Interviewer: The target is a DNA-binding PadR family transcriptional regulator from Actinomycetes: MRNGELREPVFWILTSLAGGRQHGYAIIQAAAELSDGRATIAVTTLYASLERLEQDGLVRGDGDEVVGGRLRRYFAITPDGEQRLADEAARLDTKLRVLRARLGHRPAGAAGGAA

The starting nanobody, numbered sequentially along its chain, is: EVQLVESGGGLVQPGRSLTLSCAASGFTIRNLDMGWYRQAPGKQRELVAAILLSGTWYADSVKGRFTISRDNAKNSIYLQMNSLRPEDTALYYCAAMYPDGSKDYWGQGTQVTVSS

Designer: Every structure and outcome here is computed by a prediction model, and none is measured.

Interviewer: What does D100F do in the binder's CDR3?

Designer: Predicted affinity falls. D100 rests against target Y25, so an aromatic partner looks reasonable, but the variant cannot be placed reliably on the target. That leaves the cause unclear, and the starting design remains the parent sequence.

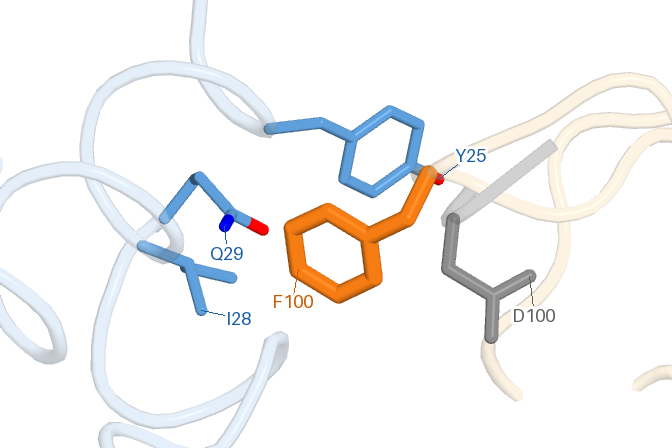
D100F near target Y25, I28 and Q29, with the old side chain gray, the new one orange and target residues blue. Dashes in these pictures mark polar contacts in a single prediction; some don't hold up in repeat predictions, and the text doesn't count them.

Interviewer: And S54R, in CDR2?

Designer: The prediction is about level, so S54 stays. The arginine forms a salt bridge with target E51 and keeps the backbone hydrogen bond to target R73, but gives up serine's contact with target Y47. The new charge pair may only repay the lost packing.

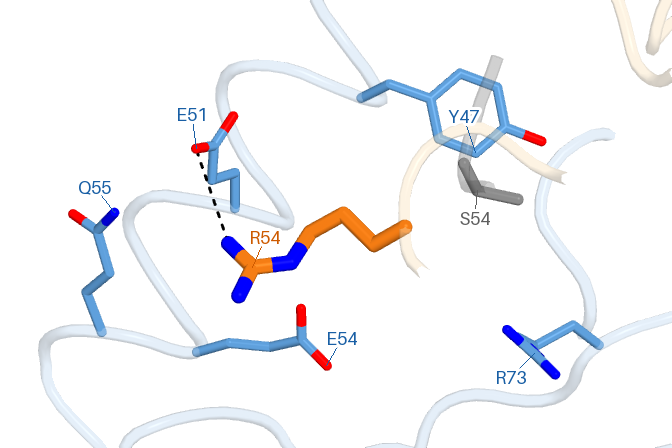
S54R beside target Y47, E51 and R73.

Interviewer: What about W57T in the same loop?

Designer: It brings a large predicted loss. The tryptophan lies across D64, V66 and L71 on the target's strands, whereas the threonine variant has no dependable placement. A small side chain probably cannot cover that broad, partly hydrophobic patch.

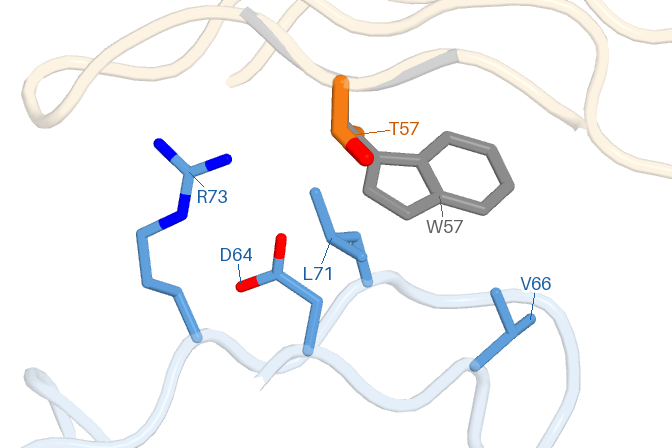
W57T laid onto the earlier design's pose, with target D64, V66 and L71.

Interviewer: How does A50W/M97D fare?

Designer: It comes out behind in the prediction. In the parent sequence, A50 in CDR2 grazes target L71 and M97 in CDR3 leans on target R70. The variant's arrangement is uncertain. Tryptophan may be too bulky, or aspartate may sacrifice useful packing, but this step cannot separate them.

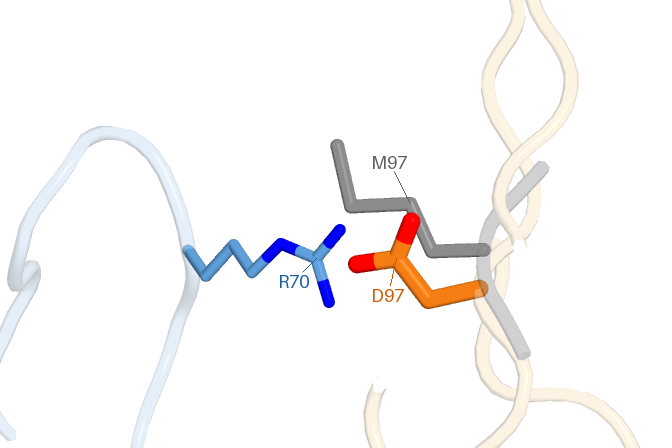
M97D next to target R70.

Interviewer: What happens with G55S in CDR2?

Designer: Predicted affinity rises, and this becomes the parent sequence. Like the glycine, the serine only brushes target R73, but the binder shifts as a whole. Binder D33 gains a salt bridge to target R73, framework L47 meets target L71, and binder L52 moves from target L71 to Y47. Binder S54 loses its contacts with target Y47 and R73. The benefit seems to come from this repositioning, perhaps because serine restricts a backbone that glycine leaves flexible.

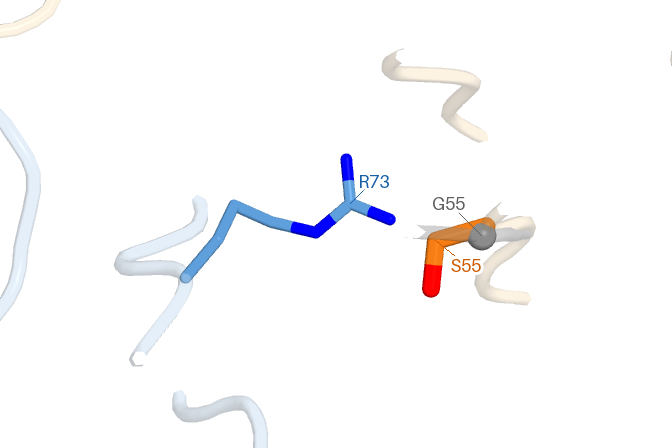
G55S near target R73, with the old binder laid onto the new pose.

Interviewer: And D33A/D104I, in CDR1 and CDR3?

Designer: The pair is predicted to weaken binding and is dropped. Two salt bridges go, from D33 to target R73 and from D104 to target R70. Alanine makes no lasting contact, while isoleucine does lie against R70. Contacts come and go elsewhere, including the loss of binder Y98's backbone bond to R70. Leaving both arginines without their acidic partners is a plausible cost.

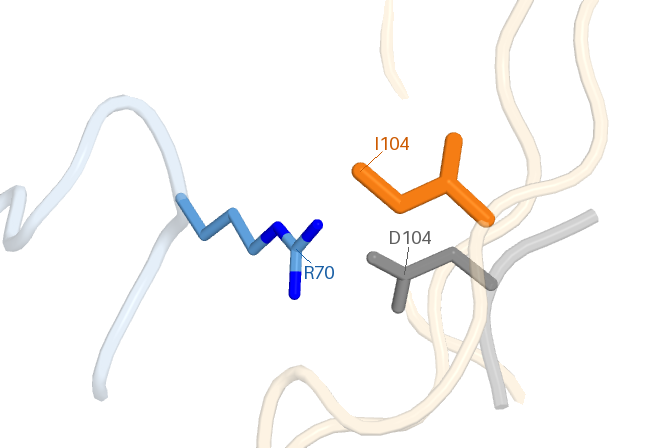
D104I beside target R70.

Interviewer: What does N31Y/D33I do within CDR1?

Designer: Predicted affinity is essentially unchanged, so the parent sequence stands. Tyrosine keeps asparagine's contacts with target Y47 and A48 and its hydrogen bond to target E51, and adds packing on E51. Isoleucine exchanges the salt bridge to target R73 for hydrophobic contact with target L71. Gains and losses may cancel.

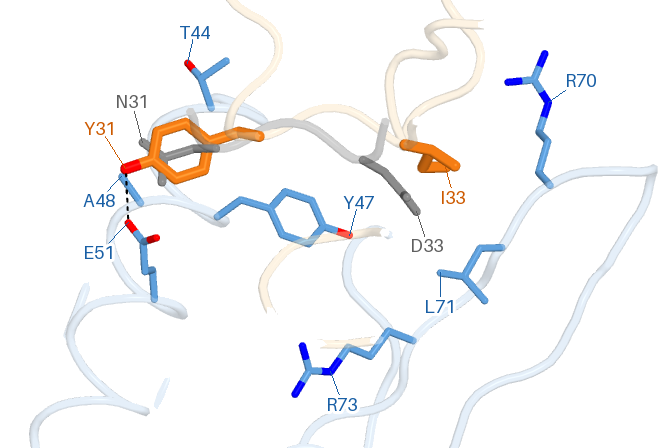
N31Y/D33I with target Y47, A48, E51, L71 and R73.

Interviewer: How about T56E in CDR2?

Designer: It ties in the prediction and is not kept. T56 is only just in reach of target R73, and glutamate finds no stable contact. A nearby opposite charge does not guarantee a salt bridge.

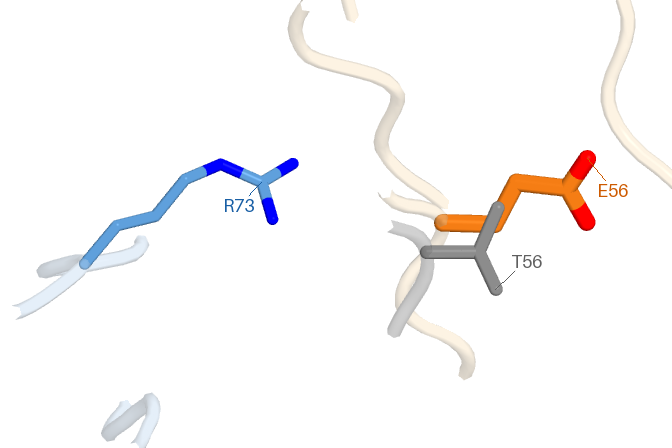
T56E near target R73.

Interviewer: Where does A50Y/Y98V land?

Designer: It is far inferior by the score. A50 sits at the edge of target L71 and R73, while Y98 in CDR3 touches target V43 and bonds through its backbone to target R70. No trustworthy complex emerges for the variant. Crowding at position 50 would fit the earlier tryptophan result, though Y98V could also contribute.

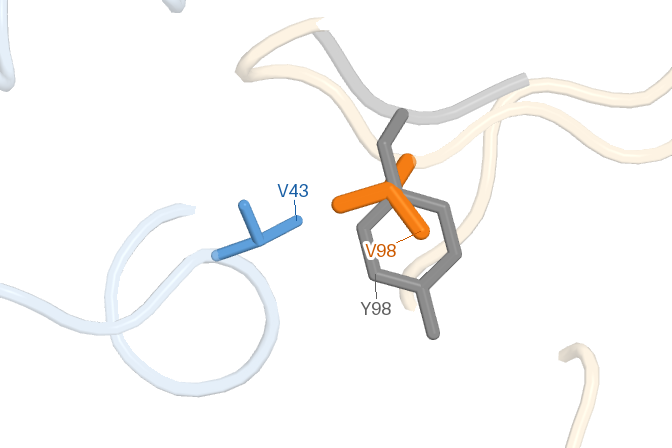
Y98V laid onto the earlier design's pose, beside target V43.

Interviewer: What follows from L53A in CDR2?

Designer: A predicted loss. The leucine rests on target L50 and E51, whereas alanine merely skims target Y47. The salt bridge from binder D33 to target R73 also disappears, suggesting that leucine's bulk helps seat the neighbouring loop.

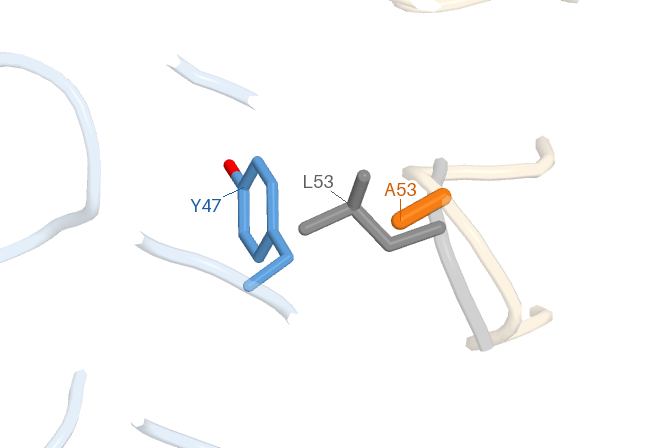
L53A near target Y47, with the old binder laid onto the new pose.

Interviewer: And W57Y/M97I?

Designer: It is about even by the score and is not adopted. Tyrosine still covers target V66 and L71 but misses D64. Isoleucine meets target R70 more fully than methionine does, while framework Y37 loses its hydrogen bond to the backbone of target G69. Set beside W57T, this suggests that another aromatic ring can do much of tryptophan's job.

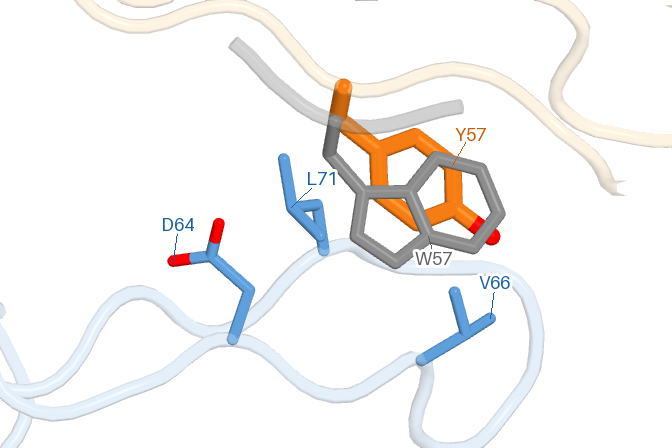
W57Y with target D64, V66 and L71.

Interviewer: What is the effect of N31G/L52V, in CDR1 and CDR2?

Designer: Predicted affinity falls. Glycine gives up the hydrogen bond to target E51 and the packing on target Y47 and A48. Valine keeps contact with Y47 but trades target R73 for L71, and binder D33 loses its salt bridge. New contacts from binder A50 and D100 apparently do not make up for the two shorter side chains.

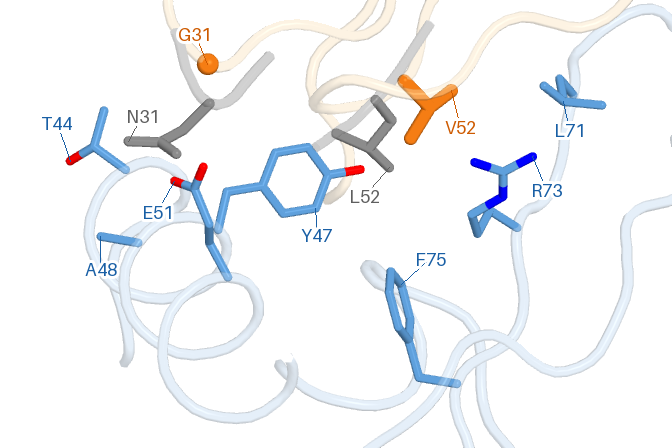
N31G/L52V with target Y47, A48, E51, L71 and R73.

Interviewer: How does P99L/D104E do in CDR3?

Designer: It comes out behind in the prediction. Proline touches target V43 and Y47; leucine touches target G24 and Y47 and adds a backbone bond to the latter. Glutamate keeps aspartate's charge yet loses the salt bridge to target R70, and framework Y37 again loses its bond to target G69. Either the acid's length or proline's rigidity could matter.

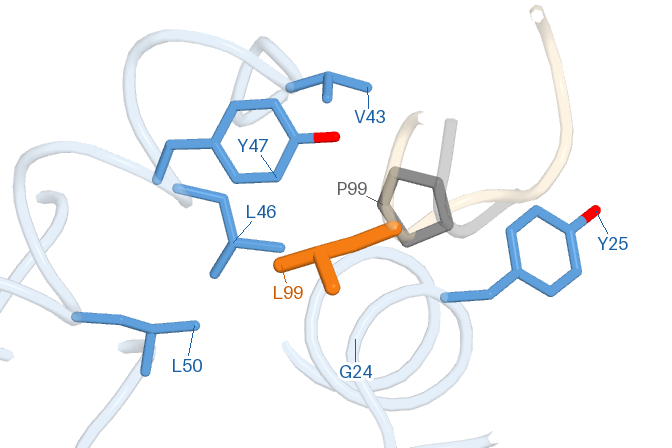
P99L among target G24, V43 and Y47.

Interviewer: What about N31Y/G101P?

Designer: This is a predicted gain, and both replacements join the parent sequence. Y31 extends along the target helix to T44 while retaining the contacts with Y47, A48 and E51. In CDR3, P101 presses against target R70, which glycine hardly reaches, and binder P99 picks up target I28. Broader packing and a stiffer loop may both help, but neither replacement is tested alone.

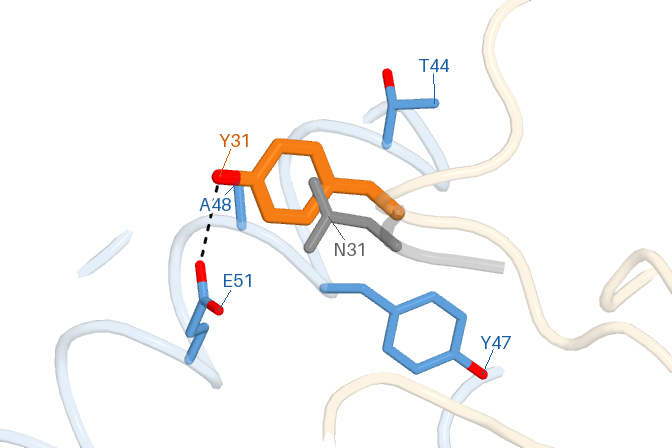
N31Y beside target T44, Y47, A48 and E51.

Interviewer: And D33I/Y98M?

Designer: It is predicted to strengthen binding and is carried forward. I33 gives up the salt bridge to target R73 and touches both Y47 and L71, linking the target's helix and strand surfaces. M98 loses contact with target V43 but keeps the backbone bond to target R70. Binder A50 and M97 now sit against L71 and R70 respectively, and binder S55 gains a backbone bond to R73.

That bond may offset the lost salt bridge. Since D33I also appears in an earlier level result, its value may depend on its surroundings, or Y98M may supply the gain.

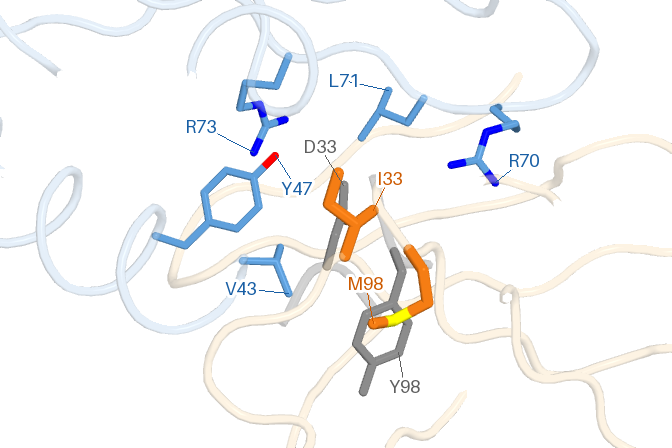
D33I/Y98M with target V43, Y47, R70, L71 and R73.

Interviewer: What does Y31F change?

Designer: Predicted affinity holds steady, and Y31 stays. Phenylalanine loses the hydrogen bond to target E51 but still covers target T44, Y47 and A48. Only the hydroxyl is removed, so the ring appears to be the part that counts.

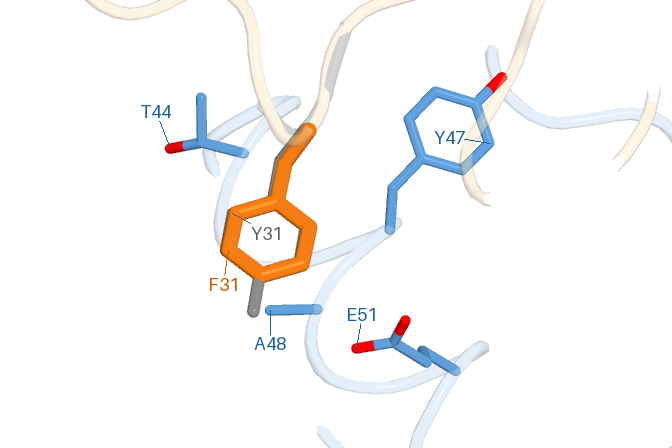
Y31F beside target T44, Y47, A48 and E51.

Interviewer: How does A50K/M97V compare?

Designer: It falls far behind in the prediction. A50 and M97 lie against target L71 and R70, and the variant gives no reliable geometry to compare. Lysine would put bulk and positive charge near a leucine and an arginine. Each enlargement at position 50 accompanies a loss, although always with a second replacement.

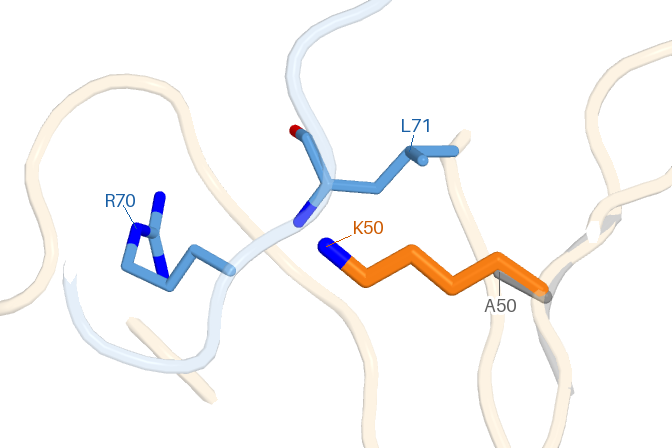
A50K laid onto the earlier design's pose, with target R70 and L71.

Interviewer: And I33W/W57M?

Designer: Predicted affinity falls sharply. W33 keeps target L71 but loses Y47, and M57 keeps target V66 and L71 but loses D64. Binder L47 and M97 also come away from target L71 and R70. Tryptophan may be too large between helix and strand, and flexible methionine may be a poor substitute for a flat ring.

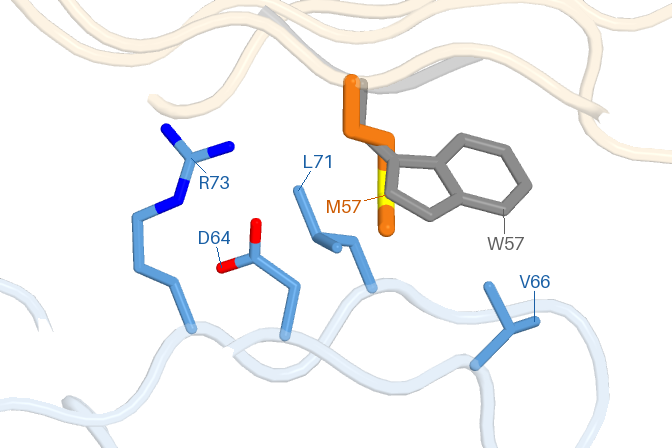
W57M with target D64, V66 and L71.

Interviewer: Which design is best overall?

Designer: The one carrying N31Y/D33I/G55S/Y98M/G101P. It is far superior to the start by the score, and its interface is predicted with confidence.

Its sequence is: EVQLVESGGGLVQPGRSLTLSCAASGFTIRYLIMGWYRQAPGKQRELVAAILLSSTWYADSVKGRFTISRDNAKNSIYLQMNSLRPEDTALYYCAAMMPDPSKDYWGQGTQVTVSS

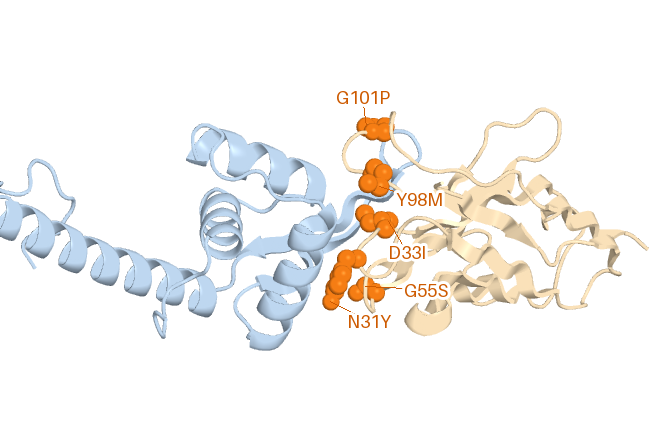
The whole final complex, with the target pale blue, the binder pale orange and side chains that differ from the start as orange spheres.

Interviewer: What does this target want from a binder?

Designer: The predictions favor close, largely hydrophobic packing around target Y47 and L71. On the helix side, that means an aromatic ring at binder position 31 and leucines at 52 and 53. On the strand side, it means tryptophan, or perhaps tyrosine, at 57, with framework L47 and a small alanine at 50. Isoleucine at 33 spans the two surfaces.

They also favor engaging two target arginines. R73 takes backbone hydrogen bonds from binder S55 and T56, and that serine is the only replacement to give a predicted gain on its own. R70 takes a salt bridge from binder D104, a backbone bond from position 98, and packing from M97 and P101. Nearby, binder Y37 bonds to the backbone of target G69, and binder P99 covers target Y25, I28 and V43.

The predictions argue against small side chains at binder positions 53 and 57. More tentatively, because the replacements come in pairs, they disfavor bulk at 50, tryptophan at 33, glycine at 31 and replacing the aspartate at 104. Added charges at 54 and 56 bring no predicted benefit.